Side-chain swaps in an antibody Fv against the KH-like domain of Der

The starting design was an antibody Fv modelled against a mostly helical face of the KH-like domain of the GTPase Der from Allorhizobium ampelinum. All structures and binding effects here came from computation, not from measurement.

Target sequence: KRISTAKLNRWLDSVQTQHPPPAVSGRRLKLKYMTQVKARPPAFMISCTRPDSVPESYIRYLTNGLRADFNMPGVPIRIHLKASE

Starting design: VH: QVQLVQSGAEVKKPGSSVKVSCKASGGSFNYFAISWVRQAPGQGLEWMGGIISYIDTTNYAQKFQGRVTITADESTSTAYMELSSLRSEDTAVYYCARLRRLPNNSLYFDVWGQGTMVTVSS VL: QSVLTQPPSVSGAPGQRVTISCTGGNSNSRRSYIIHWYQQLPGAAPKLLIYGSNKRPSGVPDRFSGSQSGTSASLAITGLQADDEADYYCQSYDLTLNVHFFGGGTQLTVL

Folding the sequences together gives this model.
Amino acid sequence: KRISTAKLNRWLDSVQTQHPPPAVSGRRLKLKYMTQVKARPPAFMISCTRPDSVPESYIRYLTNGLRADFNMPGVPIRIHLKASE
Amino acid sequence: QVQLVQSGAEVKKPGSSVKVSCKASGGSFNYFAISWVRQAPGQGLEWMGGIISYIDTTNYAQKFQGRVTITADESTSTAYMELSSLRSEDTAVYYCARLRRLPNNSLYFDVWGQGTMVTVSS
Amino acid sequence: QSVLTQPPSVSGAPGQRVTISCTGGNSNSRRSYIIHWYQQLPGAAPKLLIYGSNKRPSGVPDRFSGSQSGTSASLAITGLQADDEADYYCQSYDLTLNVHFFGGGTQLTVL
Repeated sequence: KRISTAKLNRWLDSVQTQHPPPAVSGRRLKLKYMTQVKARPPAFMISCTRPDSVPESYIRYLTNGLRADFNMPGVPIRIHLKASE
Repeated sequence: QVQLVQSGAEVKKPGSSVKVSCKASGGSFNYFAISWVRQAPGQGLEWMGGIISYIDTTNYAQKFQGRVTITADESTSTAYMELSSLRSEDTAVYYCARLRRLPNNSLYFDVWGQGTMVTVSS
Repeated sequence: QSVLTQPPSVSGAPGQRVTISCTGGNSNSRRSYIIHWYQQLPGAAPKLLIYGSNKRPSGVPDRFSGSQSGTSASLAITGLQADDEADYYCQSYDLTLNVHFFGGGTQLTVL
């Protein structure tokens, strides 16, 4: 199943606003936009300020949220982080 | 501050349907995720399903799958729950509640509507 | 069974401490098994009392506290008052099944 970029970015804004990524070394992380790059299995690309600094626990927060909010129980999900600019 | 205001009490005959509304005020549509929970007289709370309006996603408890339909109207910040093929055991108070998320993806209900009594009698 | 088990009733005298247990049966839940608590006064809608196992929302007095170890959670009420007489429900979310479930409720009587 493919999820529209519009829905993904409304979702990303909501989950990040509720629980932003923790600051790493005193610096805030920002997840800027999201697209789905593969449908089977679902894979997503997220543009962010410091991809190497995003904690694994926050990636689990996102993958578990995707499964719950888009009705994909038990589906393996990949998230790829990319530096913005 | 978010408030949830539900439609008034209903008396229905077996075999009919009921549609209960839940209007959110004081919140933005970005956080309009609503579940429906019912409580039969003298009984406990039972989750029926929910909707995340801004991504148009619904999820239903298996017990109600096929009989319940949950929708939302973003322009009026109102969610609806329709339960069809009513039986006497559907007599209950029906609550809407706002869904919130913790960082570990546990989910809970922080604001509840006042409840809507639905009585199914022949 | 994904059923949360609560005692059907508890009682206490004014000023005393009572606890209400909530025991989860689904050990397949990972680290996301977290218990939340709701108070339902007679004739009223449920109200959030404790979330995230031990956090109080604004307006809930600190004589209400929650704790959790593994599959066992507890709601403690100290300085018991007549106005605490209510039904109390625990609730959790099963991330694997994407469902919510409530305990059967505990009726608190203040003697």

Numbering is sequential along each chain, and binder residues are labelled heavy or light. In CDR-H2, heavy Tyr54 lay against target Arg10, Trp11 and Ser14, while heavy Ile52, Ile55, Thr57 and Thr58 lined the target stretch from Asp69 to Asn71. From CDR-H3, heavy Arg101, Pro103 and Asn105 together reached target His19, Tyr61, Asn64 and Asp69. Heavy Tyr31 rested on target Ser14, and CDR-L3 met target Asn64, Ala68 and Asn71. Each variant was made from the best design so far, the template, and compared with it.

1. Light L95M replaced a CDR-L3 leucine that rested against target Asn64. The prediction was essentially unchanged, and the starting design remained the template. Methionine made the same contact, suggesting that either flexible or branched nonpolar bulk could cover this spot.

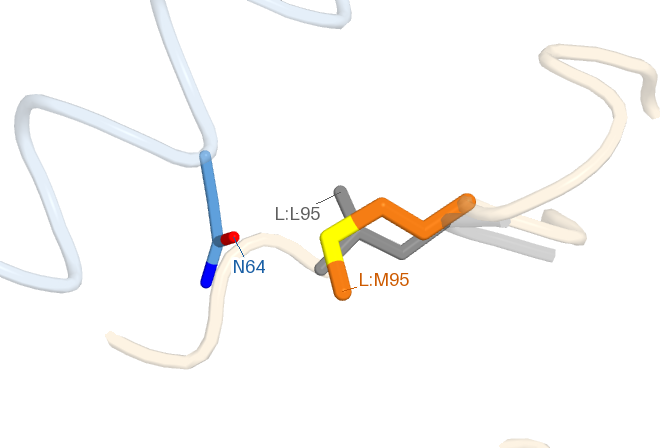
Light L95M beside target Asn64, with the old side chain in gray, the new one in orange and the target in blue. Each close-up shows one of several predicted models, with close polar atoms joined by dashes; some don't hold up in repeat predictions, and the text doesn't count them.

2. Heavy I55T altered a CDR-H2 isoleucine nestled among target Lys7, Trp11, Asp69 and Phe70. The swap was computed to be unfavorable and was dropped. Threonine lost target Lys7 but kept the others and hydrogen-bonded to the Asp69 backbone. Elsewhere, heavy Thr57 met target Phe70 and heavy Glu74 formed a salt bridge with target Arg10. These gains apparently could not replace a larger hydrophobic side chain beside two aromatic rings.

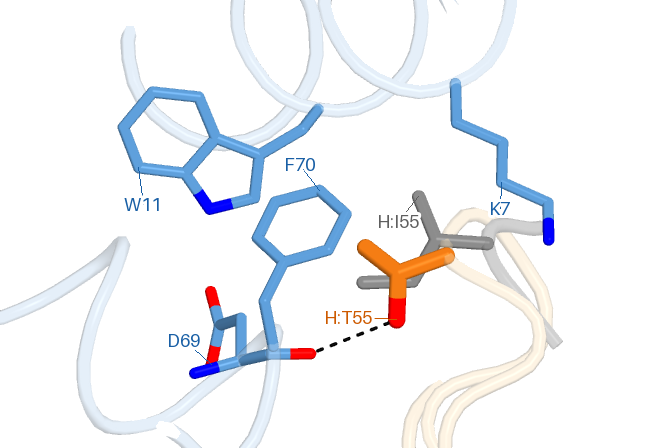
Heavy I55T among target Lys7, Trp11, Asp69 and Phe70.

3. Heavy T57L changed the CDR-H2 threonine that hydrogen-bonded to the backbone of target Asp69. This variant came out behind in the prediction. Leucine lay against that aspartate without the bond, and heavy Thr58 lost its backbone bond to target Asn71, although heavy Glu74 paired with target Arg10. A polar group probably suited this piece of target backbone better than hydrocarbon did.

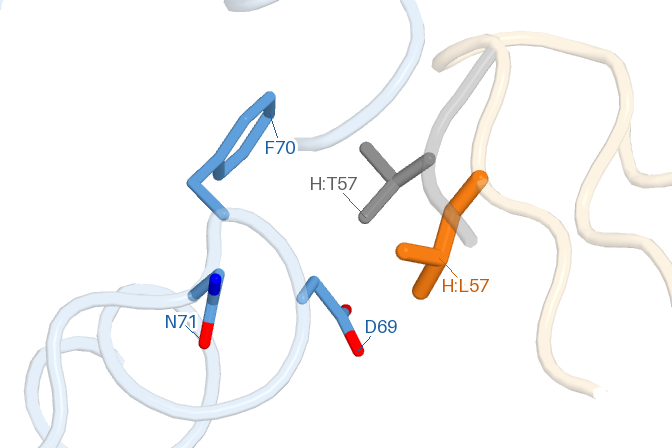
Heavy T57L with target Asp69, Phe70 and Asn71.

4. Light N98D put an acid in place of a CDR-L3 amide that sat against target Ala68 and hydrogen-bonded to its backbone and to target Asn71. The computed effect was unfavorable. Aspartate only grazed both residues. Its charged side chain cannot donate a hydrogen bond, and it may also have been repelled by nearby target Asp69.

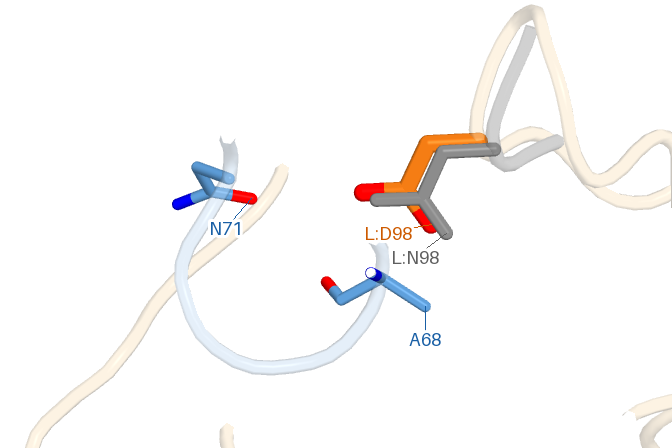
Light N98D beside target Ala68 and Asn71.

5. Heavy R101Y exchanged the CDR-H3 arginine that formed a salt bridge with target Asp69, leaned on target Tyr61 and bonded through its backbone to target His19. The variant fell behind the template in the prediction. Tyrosine kept the backbone bond and both touched and hydrogen-bonded to target Asp69, but the Tyr61 contact was gone. A neutral hydroxyl was probably a poor substitute for the charge pair.

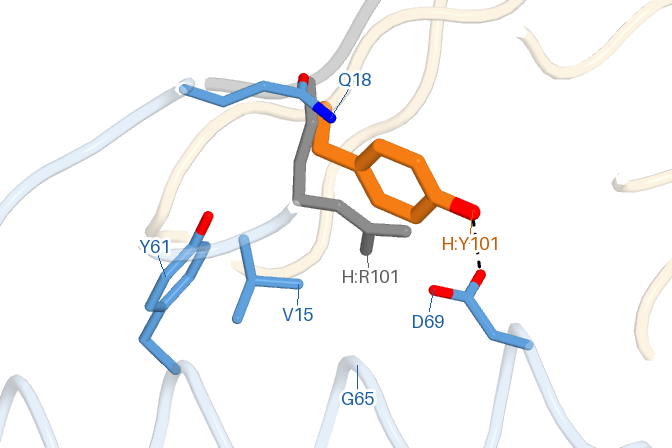
Heavy R101Y with target Val15, Gln18, Tyr61, Gly65 and Asp69.

6. Light N98S returned to the asparagine that bonded to target Ala68 and Asn71. It came out about level in the prediction, so the template stood. Serine hardly reached either residue, and heavy Thr58 lost its bond to target Asn71, while light Leu95 gained contact with target Ala68. Since serine also gave up the asparagine's hydrogen bonds, the earlier penalty for aspartate more likely arose from its charge.

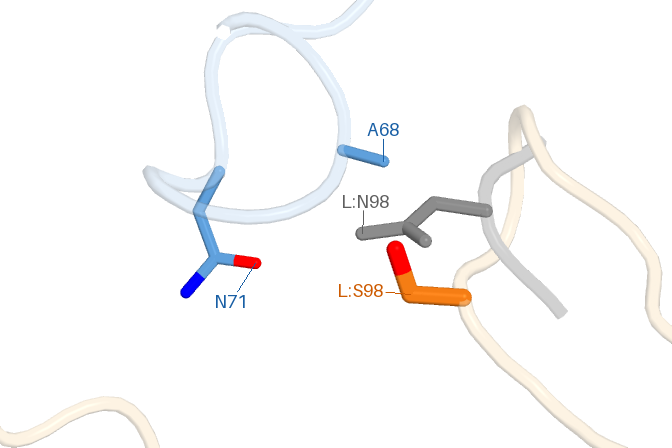
Light N98S next to target Ala68 and Asn71.

7. Heavy T57V, N59D and R101Y came together. The threonine had bonded to the target Asp69 backbone, the asparagine had brushed target Asn71, and the arginine had engaged target His19, Tyr61 and Asp69. The combination was computed to be strongly unfavorable, and no reliable pose emerged. Removing a hydroxyl and a positive charge while adding an acid near target Asp69 plausibly compounded the cost seen with heavy R101Y alone.

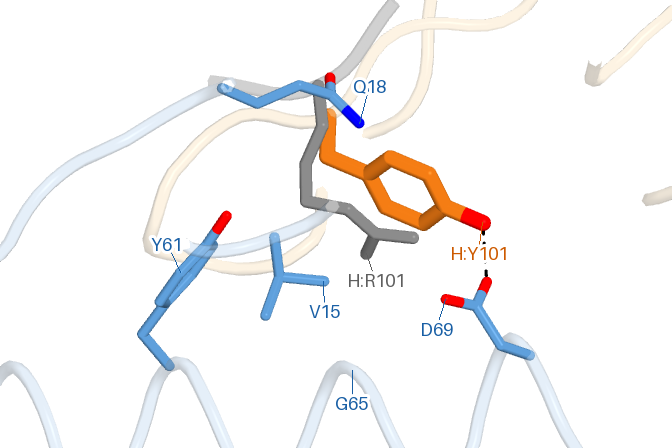
Heavy R101Y, one swap of this variant, with target Val15, Gln18, Tyr61, Gly65 and Asp69.

8. Heavy I55E, T57Y and L102S changed the isoleucine beside target Trp11 and Phe70, the threonine bonded to target Asp69, and a CDR-H3 leucine that skimmed target His19 and Tyr61. This variant came out far behind in the prediction. Its placement was too uncertain for contacts to be read. A carboxylate on the aromatic patch was a reasonable suspect, but the three effects could not be separated.

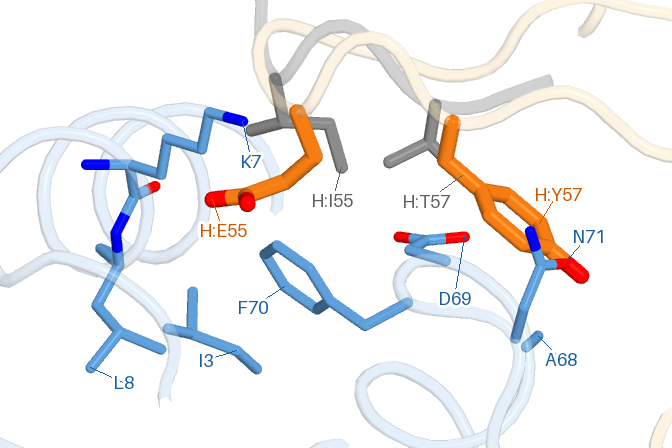
Heavy I55E and T57Y laid onto the earlier design's pose, near target Lys7, Ala68, Asp69, Phe70 and Asn71.

9. Heavy I55W, L102F and P103H introduced aromatic rings at the same isoleucine and leucine and at the proline resting on target His19. Together they were computed to be highly unfavorable. The Fv could not be placed with confidence, so crowding by the larger side chains was only a guess at the cause.

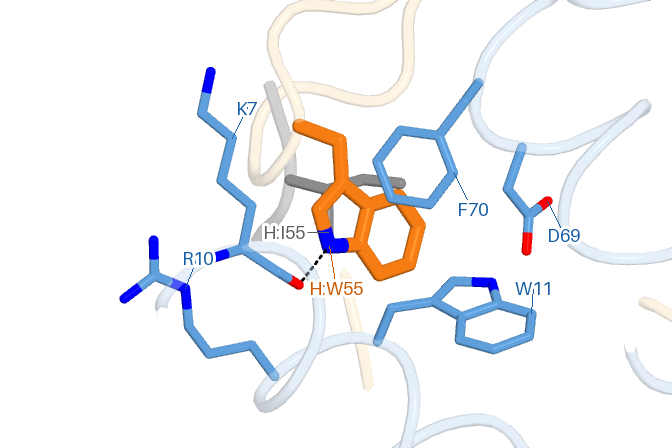
Heavy I55W with target Lys7, Arg10, Trp11, Asp69 and Phe70.

10. Heavy T58Q swapped a CDR-H2 threonine whose backbone hydrogen-bonded to target Asn71. The prediction hardly moved, and the swap was not kept. Glutamine preserved the bond, as one would expect of a contact made by the main chain.

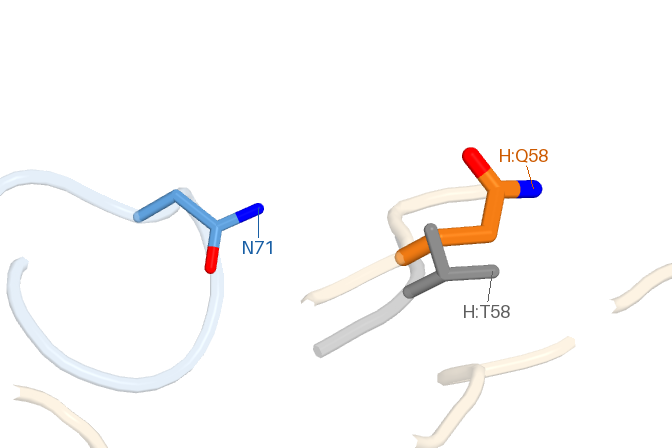
Heavy T58Q beside target Asn71.

11. Heavy N30L and N59R were combined with light Y93I. Heavy Asn30 had no steady contact, heavy Asn59 just reached target Asn71, and light Tyr93 grazed target Ala68. The computed result was about even, leaving the template in place. The arginine bonded to the target Ala68 backbone, while the other two new residues found no lasting partner. Heavy Thr58 and light Asn98 lost their bonds to target Asn71 and Ala68 respectively, and light Leu95 left target Asn64, so gain and losses may have cancelled.

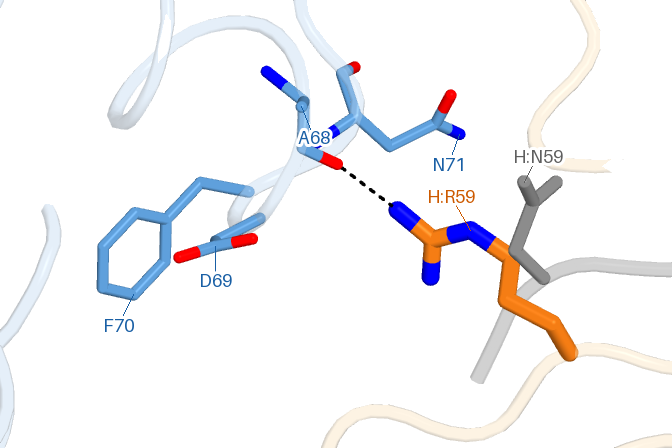
Heavy N59R with target Ala68, Asp69, Phe70 and Asn71.

12. Heavy P103L replaced the CDR-H3 proline that lay against target His19. The variant came out ahead in the prediction and became the template. Leucine kept that contact and extended to target Tyr58 and Tyr61. Its longer nonpolar side chain probably covered aromatic surface that the compact proline ring could not reach, and freeing the loop backbone may also have helped.

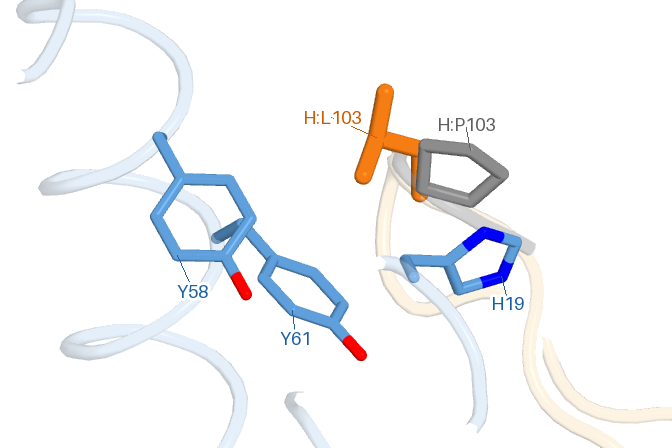
Heavy P103L among target His19, Tyr58 and Tyr61.

13. Heavy D56S removed a CDR-H2 acid that only brushed target Lys7. It was computed to be roughly neutral and was not carried forward. Serine had no steady contact, which suggested that the loose approach of opposite charges had contributed little.

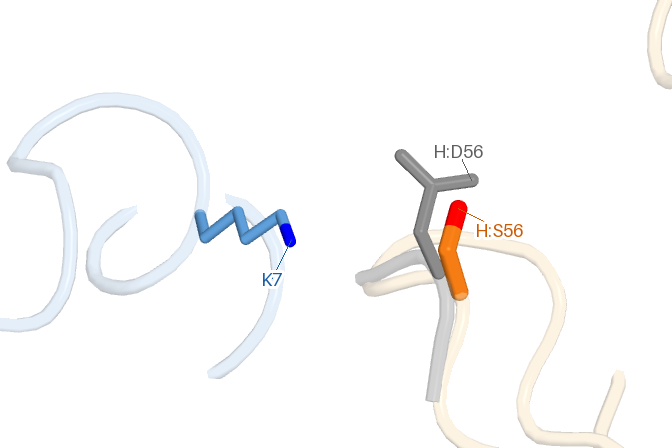
Heavy D56S near target Lys7.

14. Heavy L102F enlarged the leucine that lightly touched target His19 and Tyr61. The prediction put it behind the template. Phenylalanine merely skimmed target Tyr61, and neighboring heavy Leu103 lost target Tyr58. Heavy Asp56 gained a salt bridge to target Lys7 and heavy Arg101 reached target Val15, but these seemingly did not make up for disturbing the loop's fit.

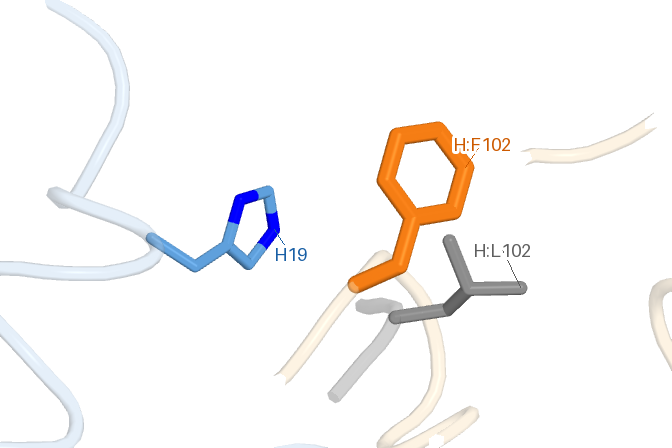
Heavy L102F beside target His19.

15. Heavy T57Q and L102H were joined by light N98W. The threonine had bonded to the target Asp69 backbone, the leucine had grazed target His19 and Tyr61, and the asparagine had bonded to target Ala68 and Asn71. The set was computed to be unfavorable. Glutamine and histidine reproduced the old contacts, whereas tryptophan lay on target Asn71 without either bond. Heavy Ile52 lost target Asp69, and heavy Tyr54 lost target Arg10, which paired with heavy Glu74. CDR-H2 may have shifted, though no single swap could be blamed.

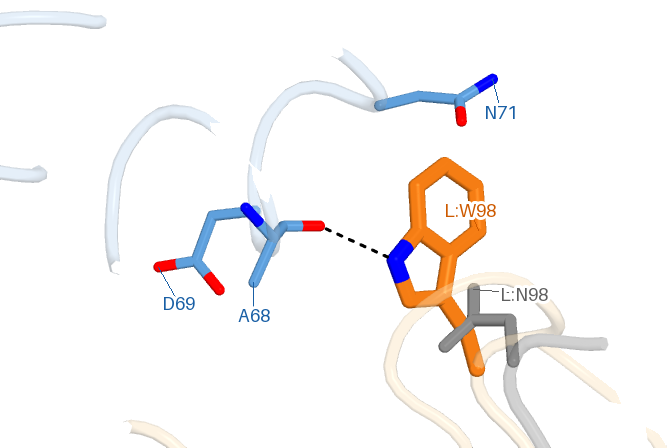
Light N98W with target Ala68, Asp69 and Asn71, the old binder laid onto the new pose.

16. Heavy I52R placed a positive charge where a CDR-H2 isoleucine had rested against target Asp69. The swap was computed to be favorable and joined heavy P103L in the template. Arginine kept the packing and added a salt bridge, probably a better match for a carboxylate than hydrocarbon alone. In CDR-H1, heavy Tyr31 traded a hydrogen bond to target Asp13 for backbone bonds to target Ser14 and Gln18, and heavy Phe32 settled against that glutamine.

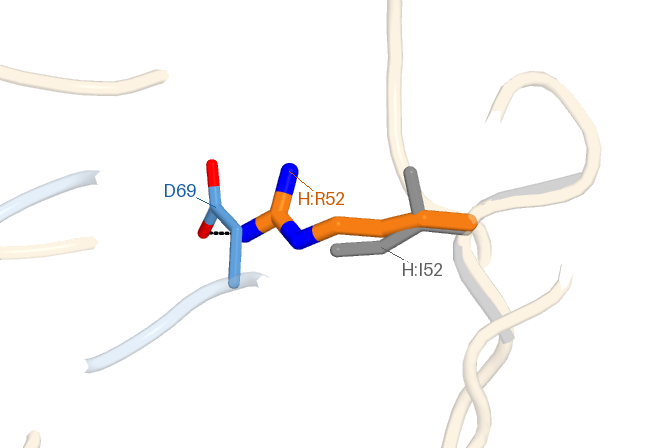
Heavy I52R beside target Asp69.

17. Light I34T changed a CDR-L1 isoleucine with no steady target contact. The variant ran level with the template in the prediction and was set aside. Threonine was likewise out of contact, which probably explained the indifference.

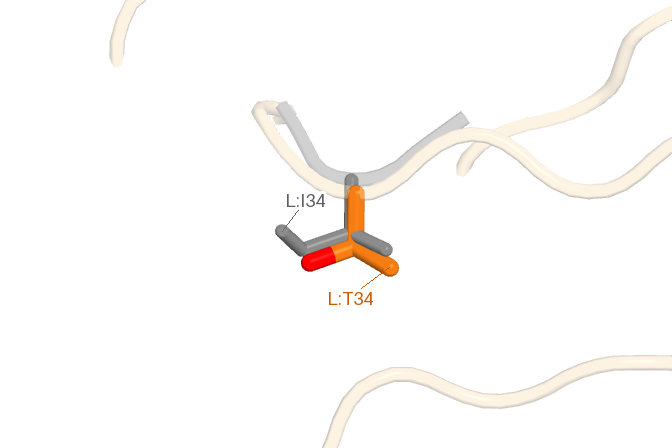
Light I34T, with no target residue close enough to be drawn.

18. Heavy F32Y, S53A and L107Q altered one residue in each heavy CDR. The phenylalanine had lain against target Gln18, and the other two had no lasting contact. This variant came out ahead in the prediction, and all three swaps were kept. Tyrosine stayed on target Gln18, while alanine and glutamine remained unengaged. Light Asn98 gained packing against target Ala68, but heavy Tyr54 and Asp56 lost theirs against target Trp11 and Lys7 respectively. These contacts did not explain the gain, and no swap could be credited individually.

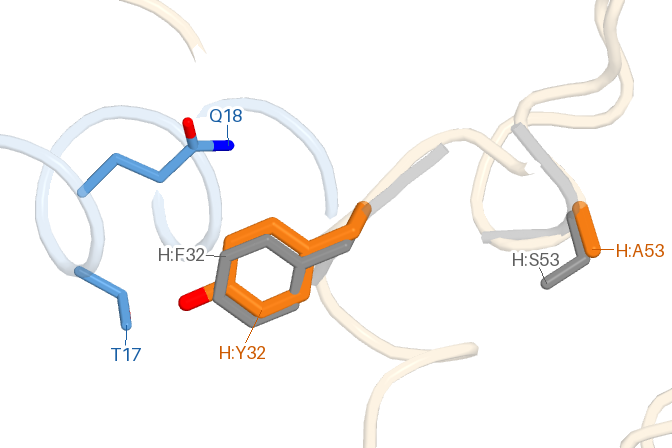
Heavy F32Y and S53A with target Thr17 and Gln18.

That variant was the best overall, carrying heavy F32Y, I52R, S53A, P103L and L107Q with an unchanged light chain. It came out far ahead of the start in the prediction, with a confidently modelled interface.

Final design: VH: QVQLVQSGAEVKKPGSSVKVSCKASGGSFNYYAISWVRQAPGQGLEWMGGIRAYIDTTNYAQKFQGRVTITADESTSTAYMELSSLRSEDTAVYYCARLRRLLNNSQYFDVWGQGTMVTVSS VL: QSVLTQPPSVSGAPGQRVTISCTGGNSNSRRSYIIHWYQQLPGAAPKLLIYGSNKRPSGVPDRFSGSQSGTSASLAITGLQADDEADYYCQSYDLTLNVHFFGGGTQLTVL

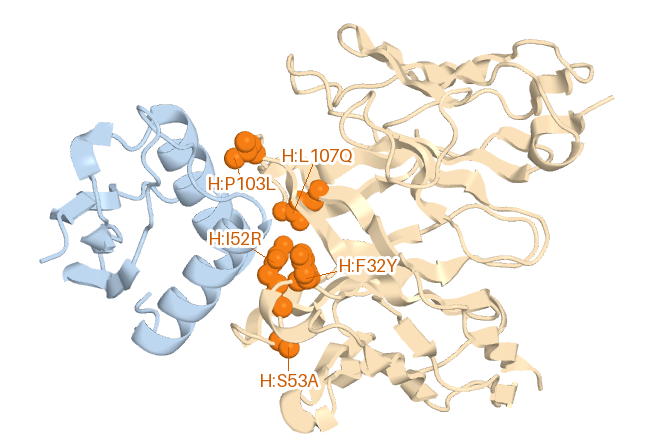
The whole final complex, with the target in pale blue, the binder in pale orange and the side chains that differ from the start as orange spheres.

The predictions favored positive charge around target Asp69, supplied by arginines at heavy 52 and 101. They also favored aliphatic side chains on the aromatic patches: isoleucine at heavy 55 against target Trp11 and Phe70, and leucine at heavy 103 against target His19, Tyr58 and Tyr61. Heavy 57 seemed to need a polar side chain, such as threonine, that could bond to the target Asp69 backbone. Heavy Tyr31, Tyr32 and Tyr54 covered the target helix from Arg10 to Gln18, and heavy Asn105 met target Tyr61 and Asn64, though none of these was varied alone. Heavy 56 and 58 and light 34 and 95 tolerated the swaps tried, and light 98 accepted a small neutral residue. The changes to avoid, by these predictions, were an acid at light 98, a smaller polar residue at heavy 55, a leucine at heavy 57, a phenylalanine at heavy 102, the loss of heavy Arg101, and the replacement of several central contacts at once.